The target was a cytidine deaminase from Lactobacillales.

Target sequence: MIETQKLFESIVALVEDHYPTGWGGAAGVLLEDGTILTSISPEFENIGVNVCMETGAYLEAARLKTSITHTLCLVRDNEHAPFKVLTPCGICQERLLFWGPDVLCAITTSNSPVEYVSLRELTPHHWLNAYTD

Starting nanobody (VHH), numbered sequentially along the chain: QVQLQESGGGLVQPGGSLRLSCAASGLDFDDYWLSWYRQAPGKERELVATTYPSGKYTQYADSVKGRFTISRDNAKNTVSLQMNSLKPEDTAVYYCNLNNDNYVPARNYWGQGTQVTVSS

This is the structural model for those sequences.
């Protein structure tokens, strides 16, 4: 089983375990050494402090000092619904740039339920481009 | 030289059944998402069913859930779609699709399509 498949399976397993009924969602990252880190977002009472589902995973990656190669976020409306791929939000795209613009992010296209594109492709006119060598 | 051969399409009465099959050559089938898409005249192509490489995860469009079953046989390099309780709105060209998302860009292959017509 190849690494992107292991990442997908790990996230599905977390959603099924943590959200056996109703809405569920989880995210994960694949590290350069093949490590998979997954996370969920808690249901905070104050929505102004909500965090992206990726947050726990990439903060752990930062602690481990190993580069992120891939990120994937999956949600489903209920236990009978198909999983949907969510592209990282603008906040998570900014944070993921810490690991560089070549981090691969999952998307769905009309021809593929899951494929990967770089952060460079998702944010091609990023303000940091003004400071590139 | 990847080749996909679809079969099993045809004309069937409402309530009937068909089994579509897609055989692949020229690649290691084990590493691919396997999907069936369909396209009715004047409509966009839509995902009908998909299964990922291990077969542990399978997804269906709401309109076919409970009636259609996707299955894969990695040893034979085939993917099948069992279509039961067929309705006129299932009439479309059905396409087999293989996708490996471990490549950038993803390696993606389409069959030529097989016509399914549900009519009395």
């Amino acid at each position: 089983m190849i690494e992107t498949q292991k990442l997908f399976e790990s996230i599905v397993a977390l959603v099924e375990d943590h959200y056996p009924t109703g809405w569920g969602g989880a995210a994960g990252v694949l590290l350069e050494d093949g490590t998979i880190l997954t996370s969920i977002s808690p249901e905070f009472e104050n929505i102004g402090v909500n965090v992206c589902m990726e947050t726990g995973a990439y903060l752990e990656a930062a602690r481990l000092k190993t580069s992120i190669t891939h990120t994937l976020c999956l949600v489903r409306d209920n236990e009978h619904a198909p999983f949907k791929v969510l592209t990282p939000c603008g906040i998570c795209q900014e944070r993921l740039l810490f690991w560089g613009p070549d981090v691969l992010c999952a998307i769905t296209t009309s021809n593929s339920p899951v494929e990967y594109v770089s952060l460079r492709e998702l944010t091609p006119h990023h303000w940091l481009n003004a400071y590139t060598d | 030289q990847v080749q996909l051969q679809e079969s099993g399409g045809g004309l069937v009465q409402p309530g009937g059944s068909l089994r579509l099959s897609c055989a692949a050559s020229g690649l290691d089938f084990d590493d691919y998402w396997l999907s069936w898409y369909r396209q009715a005249p004047g409509k966009e192509r839509e995902l009908v069913a998909t299964t990922y490489p291990s077969g542990k995860y399978t997804q269906y469009a709401d309109s076919v859930k409970g009636r259609f079953t996707i299955s894969r046989d990695n040893a034979k390099n085939t993917v099948s779609l069992q279509m039961n309780s067929l309705k006129p709105e299932d009439t479309a060209v059905y396409y087999c699709n293989l996708n490996n998302d471990n490549y950038v860009p993803a390696r993606n292959y389409w069959g030529q399509g097989t016509q399914v017509t549900v009519s009395s």

All structures and effects on binding described here were computed, and experiments would be needed to confirm them.

The first step substituted N to Y at position 108, in the binder's CDR3, and predicted affinity was higher. N108 had formed a hydrogen bond with the backbone of N111, in a loop of the target. Y108 also hydrogen-bonded to N111, and it packed against that residue as well. The ring probably helped by adding contact surface while preserving a polar link. This variant became the parent sequence, the design on which further substitutions were made.

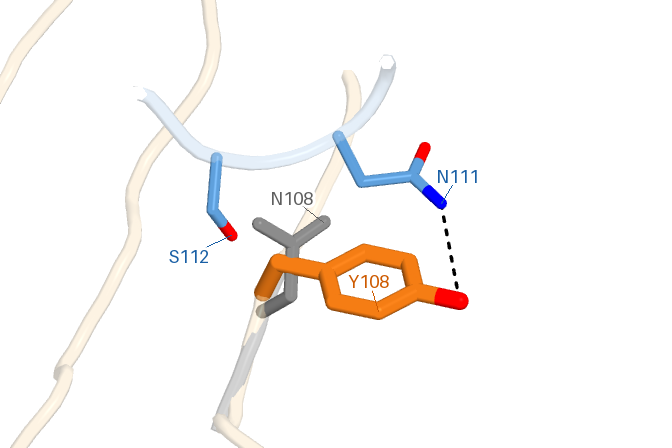
N to Y at position 108, with the old side chain in gray, the new one in orange and target residues N111 and S112 in blue. Dashes in these pictures mark polar contacts in a single prediction; the text counts only contacts that most of the models share.

Q to I at position 59, in CDR2, underperformed the parent sequence in silico. Q59 had rested against target P82 and hydrogen-bonded to the backbone of target F83. I59 kept the P82 contact, but its hydrocarbon side chain could not make the bond. A new contact between binder T50 and target P113 apparently did not make up for that loss, and Q59 stayed.

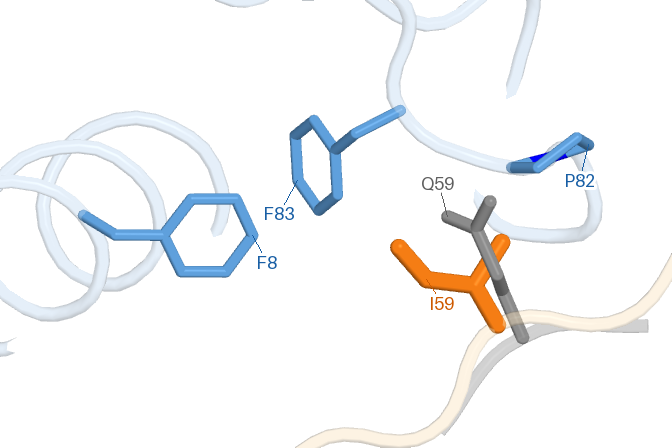
Q to I at position 59, shown with target F8, P82 and F83.

The next step combined Q to T at position 59 with V to Y at position 104, in CDR3, and the pair was far inferior by the score. In the parent sequence, Q59 engaged target P82 and F83, while binder V104 lay against target L104. The variant could not be placed reliably on the target, so its contacts were unknown. T may have been too short to reach the F83 backbone, or Y too bulky for its site, but the two effects could not be separated. Neither substitution was kept.

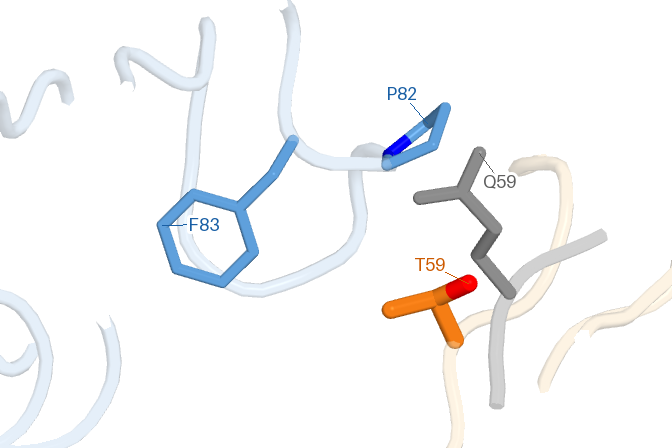
Q to T at position 59, shown with target P82 and F83.

D to F at position 101, in CDR3, was predicted to destabilize the complex severely. D101 had hydrogen-bonded to T4, in a target helix, and packed against Y116, in a target strand. The prediction gave no trustworthy arrangement for the F101 complex. A large ring with no hydrogen-bonding group was plausibly a poor replacement for a small carboxylate beside the T4 hydroxyl. The parent sequence was retained.

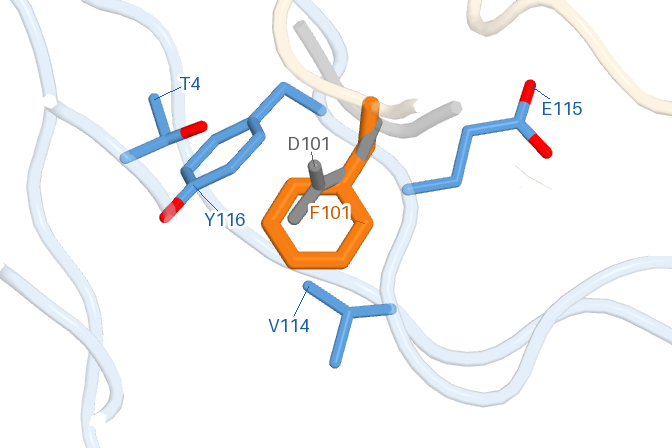
D to F at position 101, with target T4, V114, E115 and Y116.

With N to D at position 97, at the base of CDR3, predicted affinity was much lower. N97 had made a hydrogen bond to the backbone of target N111, and no dependable binding mode emerged for D97. The two side chains are nearly the same shape, but N can donate a hydrogen bond, whereas charged D ordinarily only accepts. Losing a donor, or putting a charge close to the target backbone, could have accounted for the drop. N97 remained.

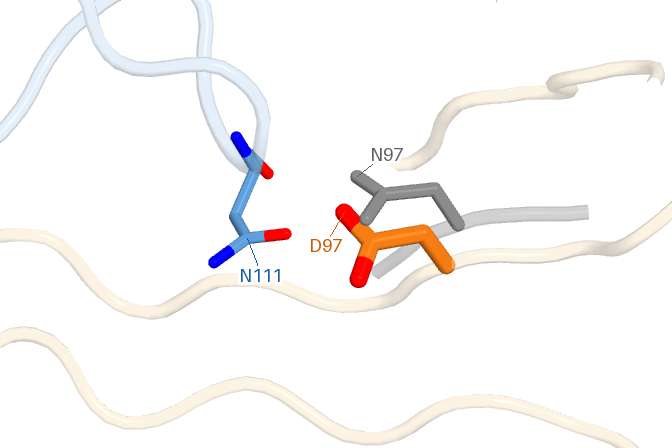
N to D at position 97, beside target N111.

S to R at position 35, at the end of CDR1, was predicted to be very harmful. S35 had only grazed target P113, so there was little direct interaction to lose, and the R35 complex was too uncertain to interpret. One possibility was that a long, charged side chain did not fit in the space that had held a small one. The substitution was dropped.

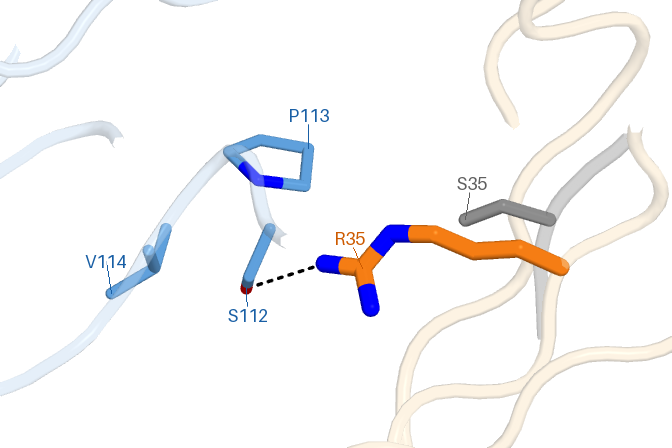
S to R at position 35, with target S112, P113 and V114.

Y to N at position 52, in CDR2, outperformed the parent sequence in silico. Y52 had lain across Q5, F8 and E9 of the target helix and hydrogen-bonded to the Q5 backbone. N52 gave up that packing and formed hydrogen bonds with Q5 and E9. Target Q5 also gained packing from binder W33 and a hydrogen bond from binder D101, although it lost its bond to the backbone of binder D31. Farther away, the bond from binder Q59 to target F83 disappeared. The smaller amide seemed to suit these polar helix residues, and it may have left room for Q5 to settle against the binder. N52 joined Y108 in the parent sequence.

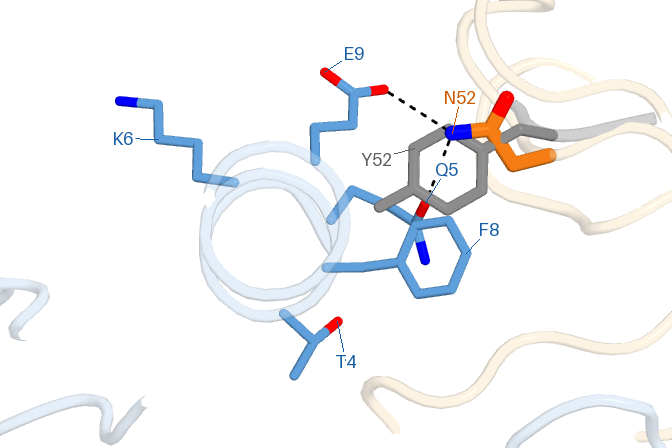
Y to N at position 52, with target T4, Q5, K6, F8 and E9.

The following step, P to L at position 53 in CDR2, was inferior by the score. P53 had packed against target Q5, and L53 reached both Q5 and I2. However, the salt bridge between binder K56 and target E9 was lost, as was the hydrogen bond from binder D101 to target Q5. P restricts the backbone, and it may have held CDR2 in a shape that supported these polar contacts. It was left in place.

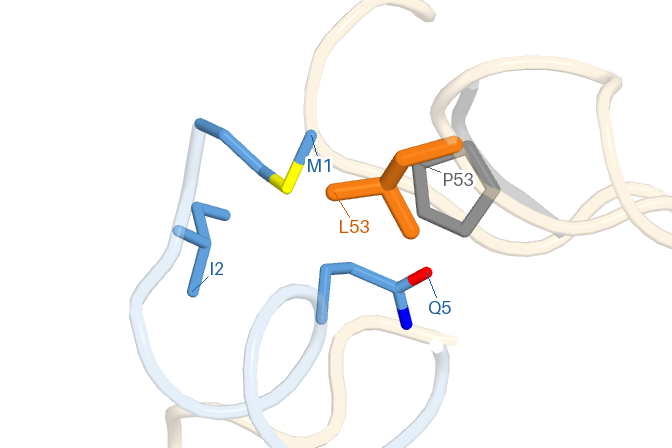
P to L at position 53, near target M1, I2 and Q5.

Predicted affinity was lower after Y to Q at position 108. Where Y108 had both bonded to and packed against target N111, Q108 made only glancing contact with N111 and S112. Other parts of CDR3 loosened too: binder N97 and N99 lost their hydrogen bonds to target N111 and S112, respectively, and binder A106 came away from target E115. This suggested that the ring helped to seat a whole stretch of CDR3, in line with its earlier advantage over N. The parent sequence kept Y108.

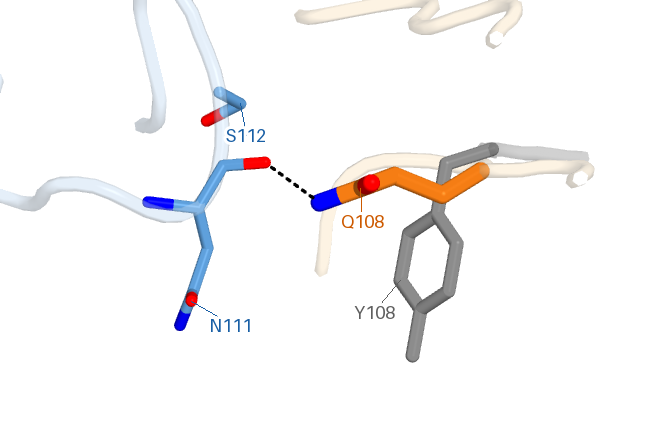
Y to Q at position 108, with target N111 and S112.

S to N at position 54, in CDR2, was tried together with D to I at position 101, and the variant underperformed by a wide margin in silico. N54 hydrogen-bonded to target E9, as S54 had. I101 packed against target T4, V114 and Y116 but lacked the bonds that D101 had made to T4 and Q5. In addition, binder W33 lost its packing with target Q5 and P113, and binder N52 lost its bond to Q5. The contacts pointed toward position 101, though a cost from N54 could not be excluded. Both substitutions were discarded.

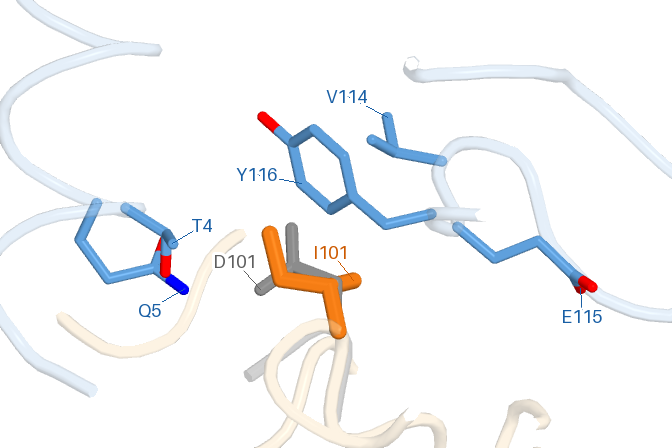
D to I at position 101, with target T4, Q5, V114, E115 and Y116.

V to T at position 104 was predicted to be harmless, leaving the design about level with the parent sequence. Binder V104 had packed against target L104, whereas T104, similar in size but more polar, only brushed target L104 and Y116. That hydrophobic contact therefore seemed to contribute little. The substitution brought no gain and was not carried forward.

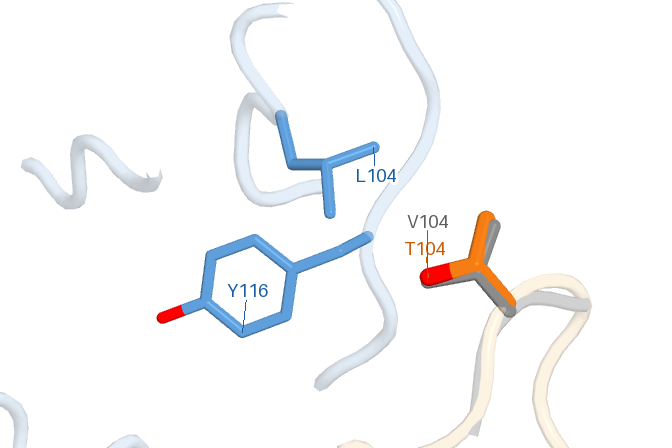
V to T at binder position 104, next to target L104 and Y116.

D to L at position 101 was predicted to destabilize the complex. L101 lay against target V114 and Y116 but could not reproduce the hydrogen bonds from D101 to target T4 and Q5. Binder W33 and N52 also lost their contacts with Q5, and the salt bridge from binder K56 to target E9 broke. As a single substitution, this supported the inference that polar links to the helix mattered more here than extra hydrophobic contact with the strand. The parent sequence was unchanged.

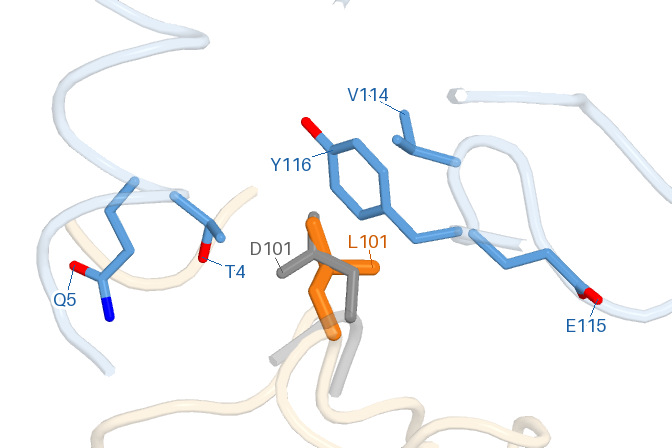
D to L at position 101, among target T4, Q5, V114, E115 and Y116.

Another step paired D to E at position 31, in CDR1, with D to E at position 101, and the result was superior by the score. Each substitution preserved the negative charge and added one methylene group. D31 had been in marginal contact with target M1, while E31 packed against target I2. E101 retained the hydrogen bonds to target T4 and Q5 and the contact with Y116, and it added packing against Q5. Longer reach may have helped at either site, but neither substitution was tested alone. Both entered the parent sequence.

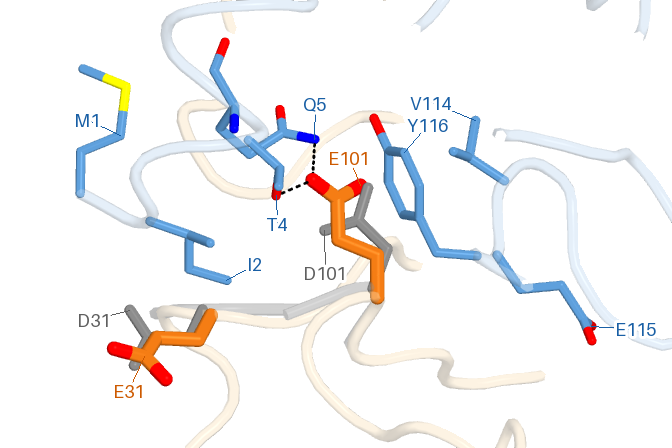
D to E at positions 31 and 101, with target residues including M1, I2, T4, Q5 and Y116.

P to Y at position 53 underperformed in silico. Y53 kept the packing that P53 had with target Q5, added a backbone hydrogen bond to it and extended to target I2. Binder N102 also gained a bond to target T4, but binder W33 and E101 no longer packed against Q5. As with L53, a larger residue reached I2 while interactions around Q5 were disturbed, which again suggested that the compact, rigid P fitted better. P53 was retained.

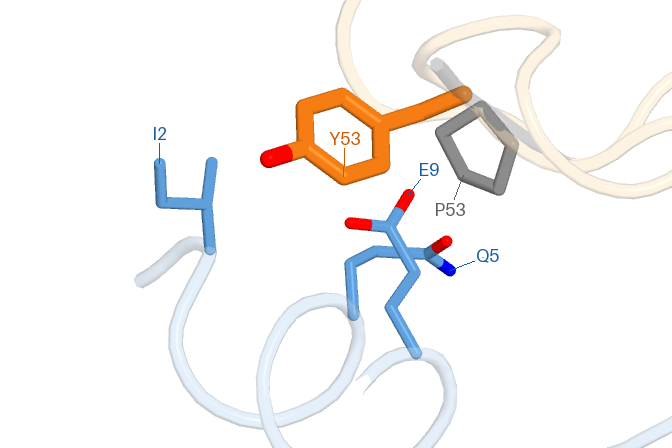
P to Y at position 53, with target I2, Q5 and E9.

E to T at position 101 gave lower predicted affinity. Like E101, T101 hydrogen-bonded to target T4 and Q5 and touched Y116, but it packed against V114 in place of Q5. Binder T50 gained contact with target P113, and binder N102 gained bonds to the backbones of target M1 and T4. Against this, binder N52 lost its bond to target Q5, binder K56 its packing with target E9, and binder N99 its bond to target S112. These mixed changes did not clearly explain the result, although the length or charge of E may have mattered beyond its hydrogen bonds. E101 stayed.

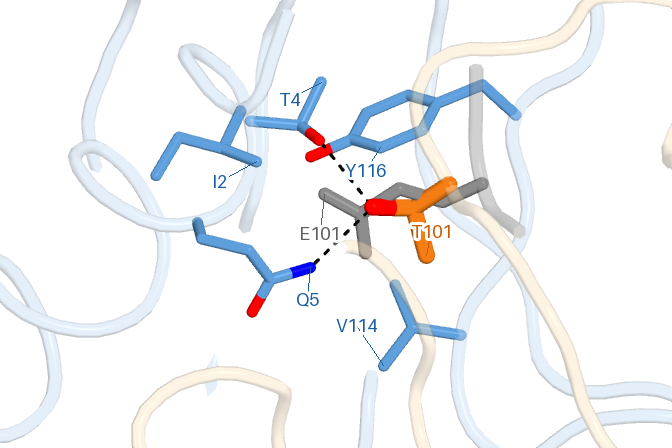
E to T at position 101, with target I2, T4, Q5, V114 and Y116.

The best design overall carried D to E at position 31, Y to N at position 52, D to E at position 101 and N to Y at position 108. It was far superior to the starting nanobody by the score, and its interface was predicted with confidence.

Final sequence: QVQLQESGGGLVQPGGSLRLSCAASGLDFDEYWLSWYRQAPGKERELVATTNPSGKYTQYADSVKGRFTISRDNAKNTVSLQMNSLKPEDTAVYYCNLNNENYVPARYYWGQGTQVTVSS

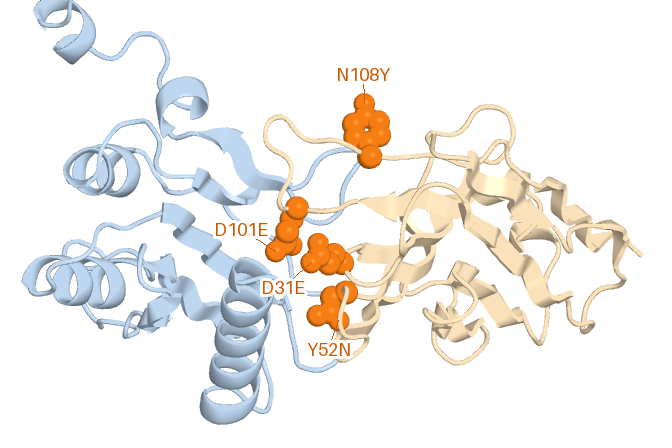
The whole final complex, with the target in pale blue, the binder in pale orange and the side chains that differ from the start as orange spheres.

Taken together, the predictions favored a binder that met T4, Q5 and E9 of the target helix with polar side chains: N at position 52 and an acidic residue at 101, supported by S54 and K56. The best combination had E at both 101 and 31, the latter against target I2. Binder W33 and Y57, which were never varied, provided aromatic packing around target F8. At the target's N111 and S112 loop, the predictions favored Y at binder position 108, able both to pack and to hydrogen-bond, alongside the amides of N97 and N99. They also favored keeping P53, Q59 and the small S35, while position 104 accepted either V or T.

The substitutions to avoid, by these predictions, were hydrophobic residues or T at 101, larger residues at 53, I at 59, Q at 108, D at 97 and R at 35. Added packing did not raise predicted affinity when it came at the expense of the network of contacts around target Q5.